# Reading a nanobody interface on a MIP18 family-like protein

The target is a MIP18 family-like domain-containing protein from Alphaproteobacteria, possibly a single domain of it.

Target sequence: MKPQILAALATVDDPELGIDIVALGLVRRLDIGDGTVHVELMMTTPTCPLGSLIGENARAAVEKALGAGWTVTVAIDKAAVWSPELADPAVRSRFERQPSRFEAAVSKLAAGLFGR

Starting nanobody sequence: EVQLVESGGGLVQPGGSLRLSCAASGFTFELSNMSWVRQAPGKGLEWVATIESIGGDTYYVDSVKGRFTISRDNAKKSLYLQMNSLRAEDTAVYYCARTIYRYEYGQFRPIIVHRGQGTLVTVSS

Folding the sequences together gives this model.
């Protein structure tokens, strides 16, 4: 099996985040063979209004990479719950929780008392 | 109806050779990834080799590299396994398999969609 299909999917961005759907961990499953590719995607939010656009872009990108004779289908798993831990480690920093102003203040106070 | 019919098994001495054949029908053979898998007595299935539909790339389990060669003839809808330098550990029922790749959890793995009834290979002195 060749990774050409993953490379094609990596050209498809989430248009709100500017990060490709492979790096975001949105590719839940691929089944490849018998002249077919089936792609199961999830979205970063369950009600993403761009899901059908992202799905069509994914289908088109894979069709372009494979050429004639292949059937490509895409399904979106609306029940799947995305979290940043599913994303490639390289992009997870975009989703790191920032300390609240309260947490930052407590941390500074604690460092002053104990961090001498 | 999908059919995969293996042949060419038998009894052979260590160091000997056998060629397995598989006649396929009922699906578009030239678009399918095809594999040989084997089951030794009392053991589970072991993947042996795969030949891809696209590009014809081949992959082998380490224990058979350099000794076994998988090949296909799309015009004859046939899959082959040339087995050389056979060892007692190669004794198994060998199955022809139509396989797909499944990607999950960041990994690709082969999934058997169909397999034949198998052909017995016995390597014994």

The site centres on a target strand running from R28 to G33. Nearby are the target's helix residues K2 and L6 and its loop residues M1, V27, D34, G35 and W70. The binder's CDR3 loop lies along the strand, CDR1 meets target D34 and G35, and CDR2 touches target W70. Numbering is sequential along each chain and follows no antibody scheme.

Nobody has measured binding here; the structures and outcomes all come from computational prediction. Each variant is compared with the working design, the best so far, and its replacements carry forward only if it ranks higher.

## S to Y at position 32, D to E at position 57

Problem: Binder S32 in CDR1 hydrogen-bonds to target D34, while binder D57 in CDR2 has no lasting contact. Would these replacements make the binder better?

Solution: Probably not; it looks far worse. The complex cannot be modelled with confidence. Tyrosine may be too bulky beside target D34, though the replacements are not tested separately.

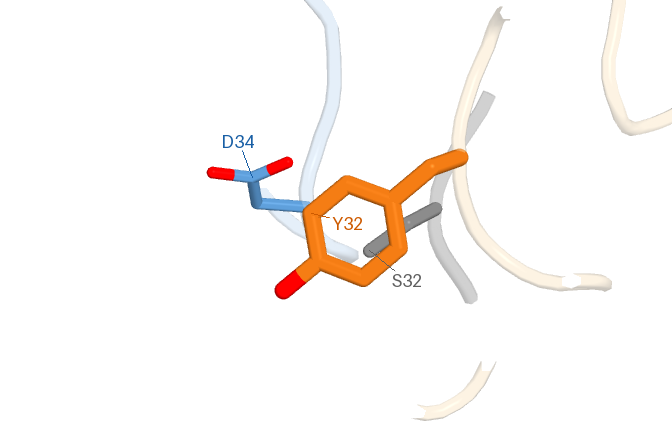
S to Y at position 32 beside target D34, with the old side chain gray, the new one orange and the target blue. Dashes in these pictures mark polar contacts in a single prediction; the text follows the consensus of the predictions, so the two can differ.

## Y to R at position 103, E to D at position 104

Problem: In CDR3, binder Y103 rests against target L6, V27 and L30 and shares a backbone hydrogen bond with L30. Binder E104 touches target R29. Should we expect these replacements to boost binding?

Solution: No, expect a steep decline. No reliable arrangement emerges. Arginine plausibly suits the hydrophobic patch poorly, and the shorter aspartate may also contribute.

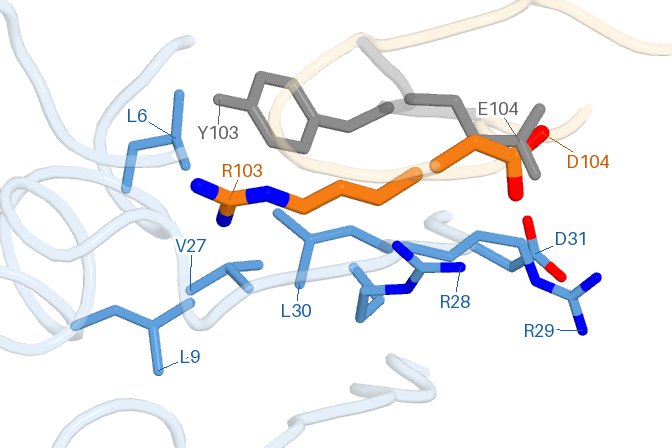
Y to R at position 103 and E to D at position 104, overlaid on the earlier pose near target L6, V27, R29 and L30.

## S to K at position 32, Y to M at position 103

Problem: This design replaces the serine bonded to target D34 and the ring lying on target L6, V27 and L30. Is it worth it?

Solution: Probably not; binding is predicted to fall sharply. The binder's placement becomes uncertain. Lysine could complement target D34 in charge but may not fit, and methionine lacks a broad ring. Either could be responsible.

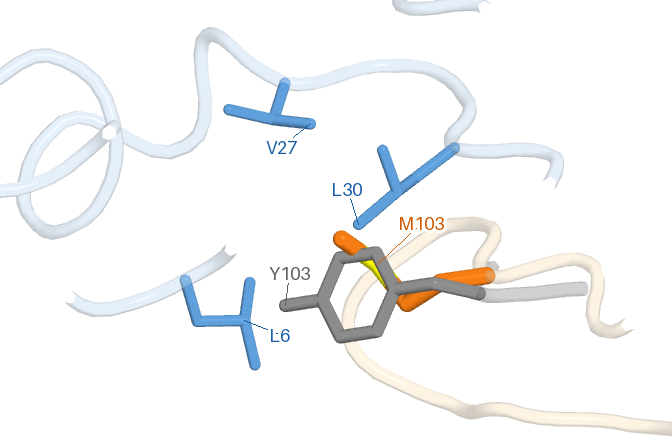
Y to M at position 103, with target L6, V27 and L30.

## Y to P at position 101, R to N at position 102

Problem: In CDR3, binder Y101 pairs its backbone with target I32. Binder R102 forms a salt bridge with target D31 and lies against the like-charged target R29. Do these replacements strengthen the hold?

Solution: No, predicted binding gets much weaker, and no trustworthy complex results. Proline lacks a backbone amide hydrogen and may disrupt strand pairing, while neutral asparagine cannot keep the salt bridge.

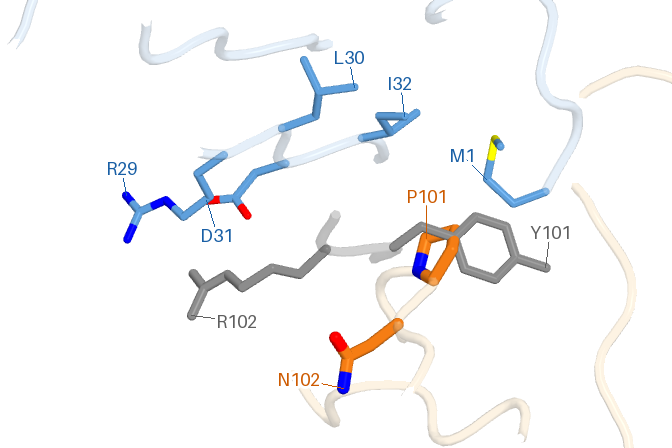
Y to P at position 101 and R to N at position 102, overlaid on the earlier pose near target R29, D31 and I32.

## R to Y at position 98, Y to W at position 101

Problem: Binder R98 in CDR3 forms a salt bridge with target D34, and binder Y101 bonds to the backbone of target I32. Would these replacements improve the binder?

Solution: Probably not; it looks worse. Binder W101 keeps the backbone bond and touches target K2. Binder Y98 still meets target D34, but the salt bridge goes, as does binder L31's backbone bond to that residue. The lost charge pairing is a likely cause, though not an isolated one.

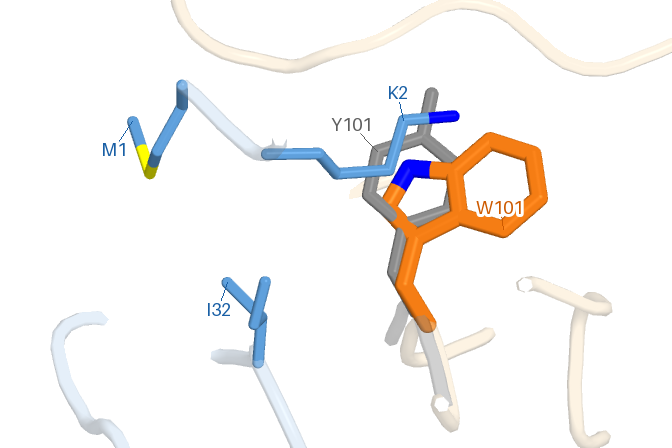
Y to W at position 101, with target M1, K2 and I32.

## S to A at position 32, Y to W at position 103

Problem: Binder S32 offers a hydrogen bond to target D34, and binder Y103 covers target L6, V27 and L30. Should we expect these replacements to boost binding?

Solution: Yes, a boost is likely, and this becomes the working design. Binder A32 only grazes target D34, while binder W103 keeps the tyrosine's contacts and backbone bond. Binder E104 and F108 lose contact with target R29 and L30, respectively. The larger ring may cover the hydrophobic patch more fully, but neither replacement can take sole credit.

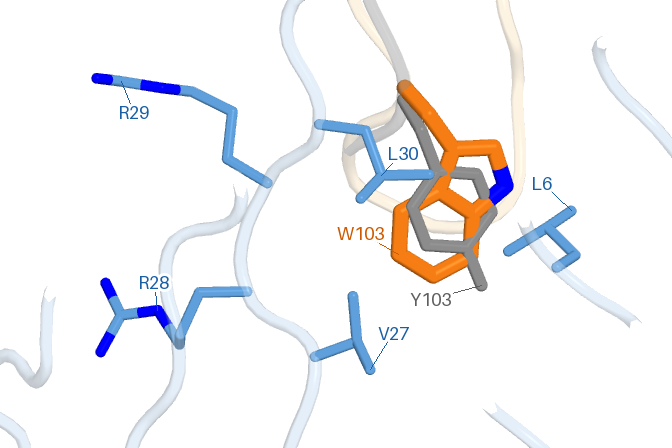
Y to W at position 103, with target L6 and V27 through L30.

## R to Y at position 98, Y to R at position 101

Problem: Binder R98 pairs with target D34. Binder Y101 now touches target K2 as well as bonding to target I32. Are these replacements worth making?

Solution: Probably not; a large loss of binding is predicted. The model finds no dependable placement. Removing a salt bridge while putting positive charge near target K2 may be doubly unfavorable.

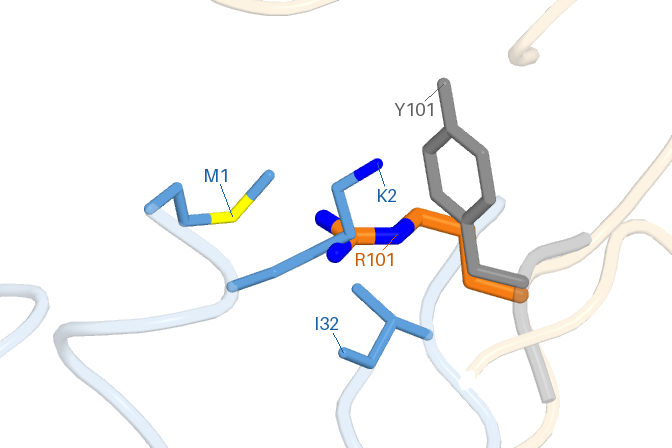
Y to R at position 101, overlaid on the earlier pose near target M1, K2 and I32.

## P to T at position 110

Problem: Binder P110 sits in CDR3 without consistently touching the target. Does threonine strengthen the hold?

Solution: Yes, it strengthens predicted binding and joins the working design. Binder T110 makes no steady contact either, but binder L31 gains a backbone hydrogen bond with target G35. Removing proline's constraint may let the loops settle differently; direct contacts do not explain the gain.

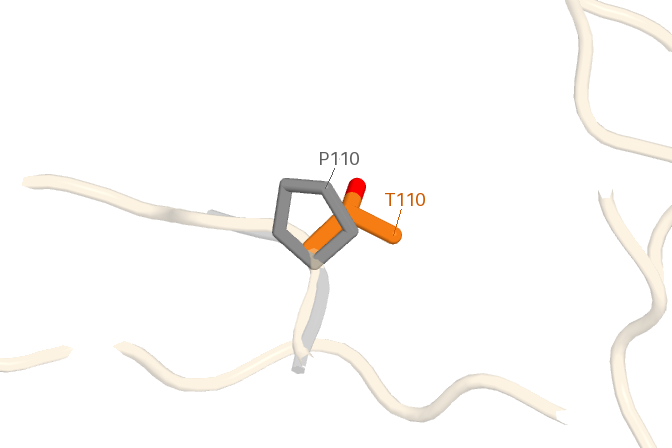
P to T at position 110, with no target residue close enough to draw.

## N to E at position 33, Y to L at position 101

Problem: Binder N33 in CDR1 brushes target I32 and G33. Binder Y101 leans on target K2 and I32, with a backbone bond to the latter. Would these replacements make the binder better?

Solution: Probably not; it looks much worse. Binder L101 preserves those contacts, binder E33 also grazes target D34, and binder F108 loses target I32. Repulsion between the acidic side chains is plausible, although the missing ring may matter too.

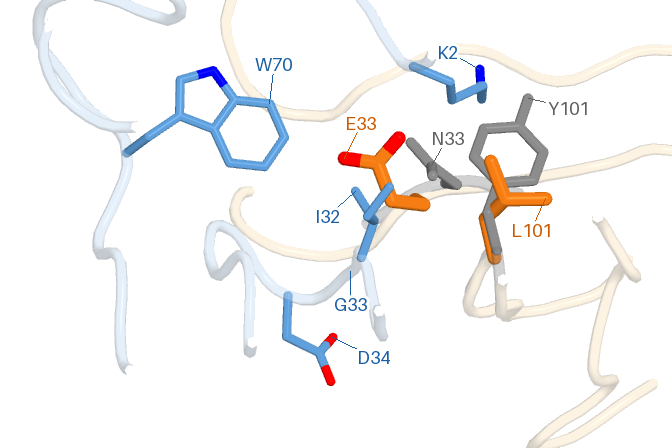
Y to L at position 101 and N to E at position 33, with target K2, I32, G33 and D34.

## F to S at position 108

Problem: Binder F108 in CDR3 nestles against target K2, L6 and I32. Should we expect serine to boost binding?

Solution: No, expect a large decline. Binder S108 has no stable contact, binder W103 loses target L6, and binder I100 loses target G33. New contacts, including a hydrogen bond from binder N33 to target I32, do not compensate. Serine is probably too small and polar for this surface between helix and strand.

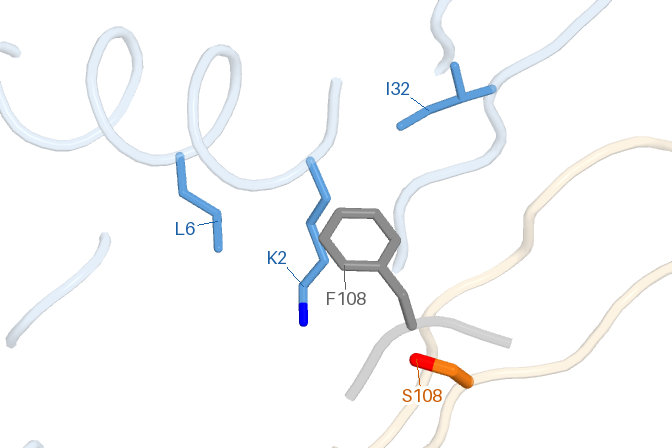
F to S at position 108, with target K2, L6 and I32.

## N to W at position 33

Problem: Binder N33 makes only glancing contact with target I32 and G33. Is tryptophan worth trying?

Solution: Probably not; binding is predicted to drop steeply. No convincing complex is modelled. Light contact need not mean spare room, and the large ring may crowd the target strand or the binder's own loops.

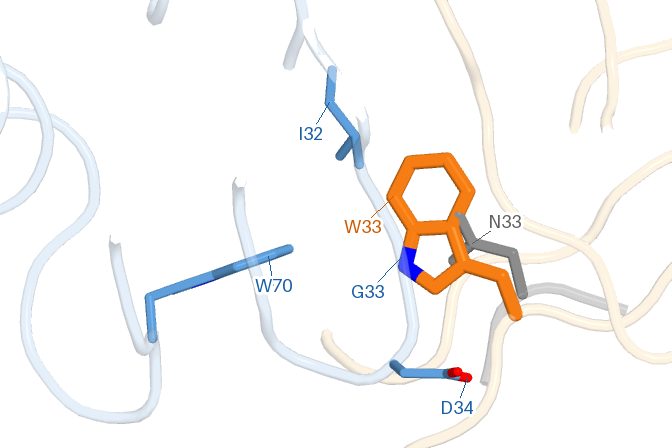
N to W at position 33, with target I32, G33, D34 and W70.

## R to I at position 98, W to M at position 103

Problem: Binder R98 supplies the salt bridge to target D34, and binder W103 covers target L6, V27 and L30. Do these replacements tighten the hold?

Solution: No, modelled binding gets weaker. Binder I98 makes no lasting contact, and binder M103 keeps its backbone bond but loses target L6. Binder L31 trades packing against target D34 for W70, and binder E52 reaches target M1. The lost salt bridge and reduced hydrophobic coverage may both contribute.

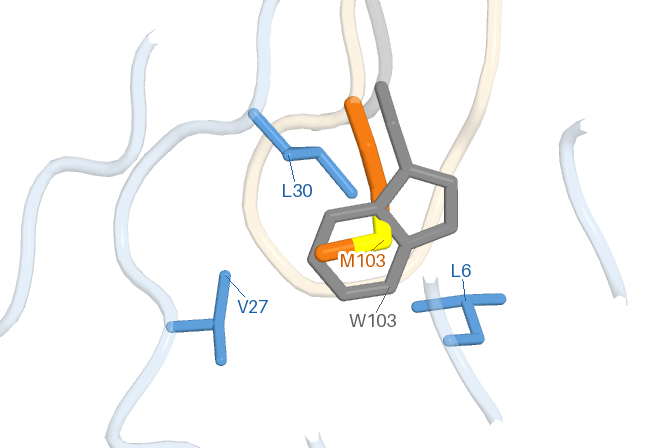
W to M at position 103, with target L6, V27 and L30.

## E to R at position 30

Problem: Binder E30 in CDR1 has no regular partner on the target. Would reversing its charge make the binder better?

Solution: Probably not; it looks about the same, so the working design stands. Binder R30 finds no partner either, which likely explains why the charge matters so little.

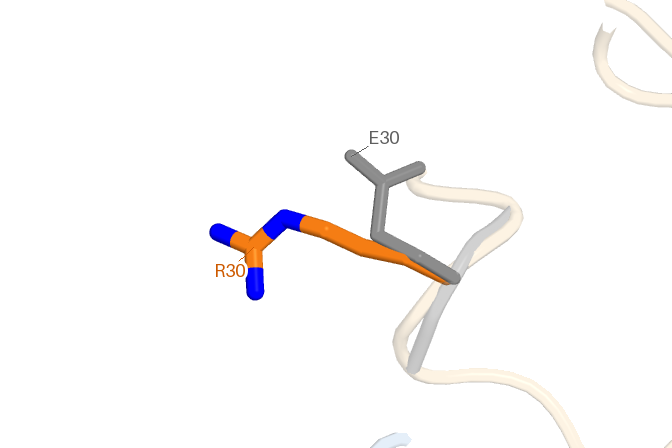
E to R at position 30, with no target residue near enough to show.

## N to S at position 33, R to N at position 98

Problem: Binder N33 skims target I32 and G33, while binder R98 pairs with target D34. Should we expect these smaller side chains to boost binding?

Solution: No, expect a severe decline. The binder cannot be placed reliably. Every design lacking binder R98 has fared worse, which suggests that its salt bridge matters, although each also carries another replacement.

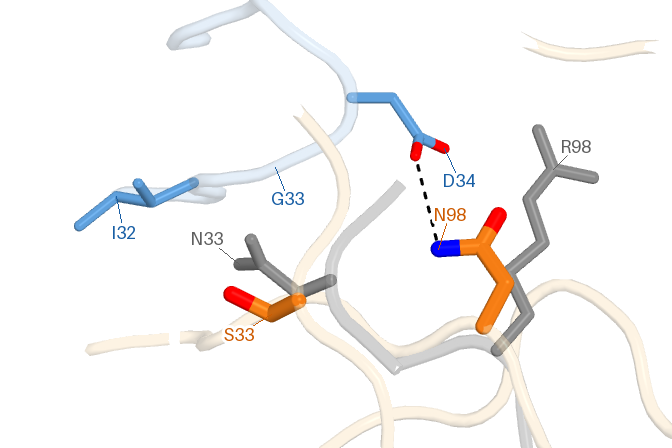
R to N at position 98 and N to S at position 33, with target I32, G33 and D34.

## R to K at position 102

Problem: Binder R102 lies against target R29 and forms a salt bridge with target D31. Is another positive residue worth trying?

Solution: Probably not; binding is predicted to fall. Binder K102 only brushes target L30 and D31, and binder I100 loses target D31. Binder N33 and E52 gain contacts with target M1, without making up the loss. Charge alone seems insufficient; arginine's reach and flat, hydrogen-bonding tip probably matter.

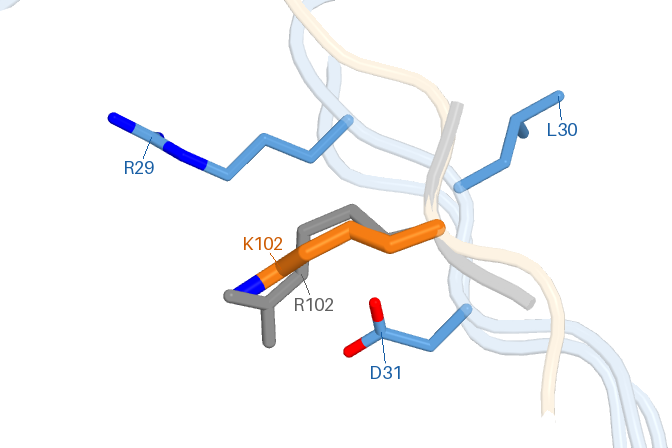
R to K at position 102, with target R29, L30 and D31.

## F to W at position 108

Problem: Binder F108 contacts target K2, L6 and I32. Does a larger ring strengthen the hold?

Solution: No, predicted binding stays roughly where it is, and phenylalanine remains. Binder W108 keeps those contacts and adds target L30. Either aromatic ring apparently covers enough of this surface.

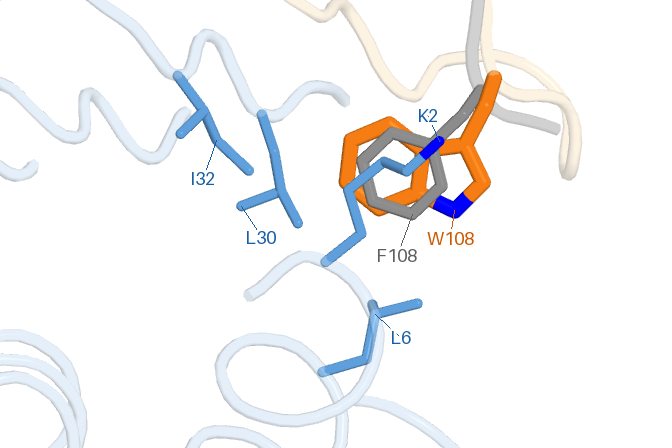
F to W at position 108, with target K2, L6, L30 and I32.

## L to I at position 31

Problem: Binder L31 in CDR1 rests on target D34 and makes backbone hydrogen bonds with target D34 and G35. Would isoleucine improve the binder?

Solution: Probably not; it looks essentially unchanged, and leucine stays. Binder I31 keeps its interactions with target D34 but lacks the bond to target G35. Similar size and hydrophobicity may explain the tolerance.

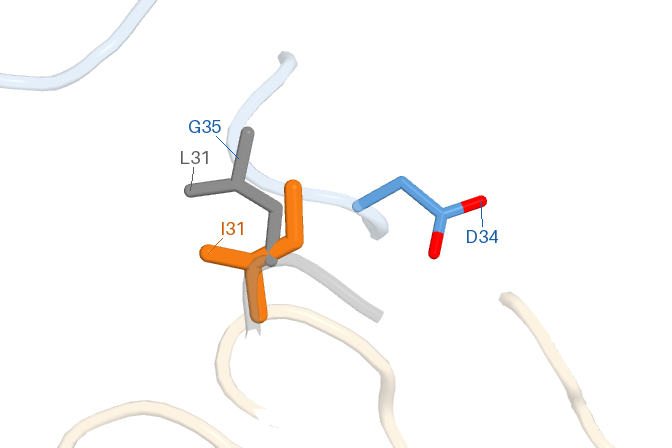
L to I at position 31, with target D34 and G35.

## What this target wants from a binder

The best design of the series carries S to A at position 32, Y to W at position 103 and P to T at position 110. It ranks far above the start, and its interface is predicted with confidence.

Final sequence: EVQLVESGGGLVQPGGSLRLSCAASGFTFELANMSWVRQAPGKGLEWVATIESIGGDTYYVDSVKGRFTISRDNAKKSLYLQMNSLRAEDTAVYYCARTIYRWEYGQFRTIIVHRGQGTLVTVSS

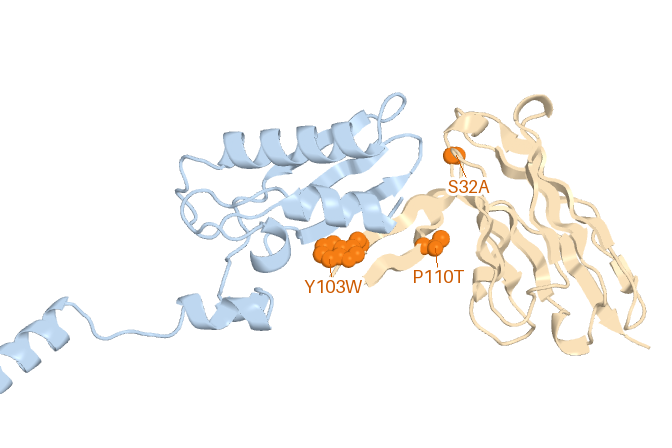
The final complex, with the target pale blue, the binder pale orange and side chains that differ from the start as orange spheres.

The predictions favor a CDR3 whose backbone pairs with target I32 and L30 through binder positions 101 and 103. They favor aromatic rings over the adjoining hydrophobic surface, with tryptophan at binder position 103 and phenylalanine or tryptophan at 108. They also favor arginines at binder positions 98 and 102, facing target D34 and D31, with lysine a poorer substitute at 102.

In the binder's CDR1, the better designs keep leucine or isoleucine at 31, a small residue at 32 and asparagine at 33. Away from direct contact, threonine is preferred to proline at 110. The binder changes to avoid are bulk or charge at 32 and 33, proline in the paired backbone, and loss of the rings or salt bridges. The evidence is clearest at positions 33, 102, 108 and 110, where single replacements change the outcome; the preferences at 32, 98, 101 and 103 are inferred from paired replacements.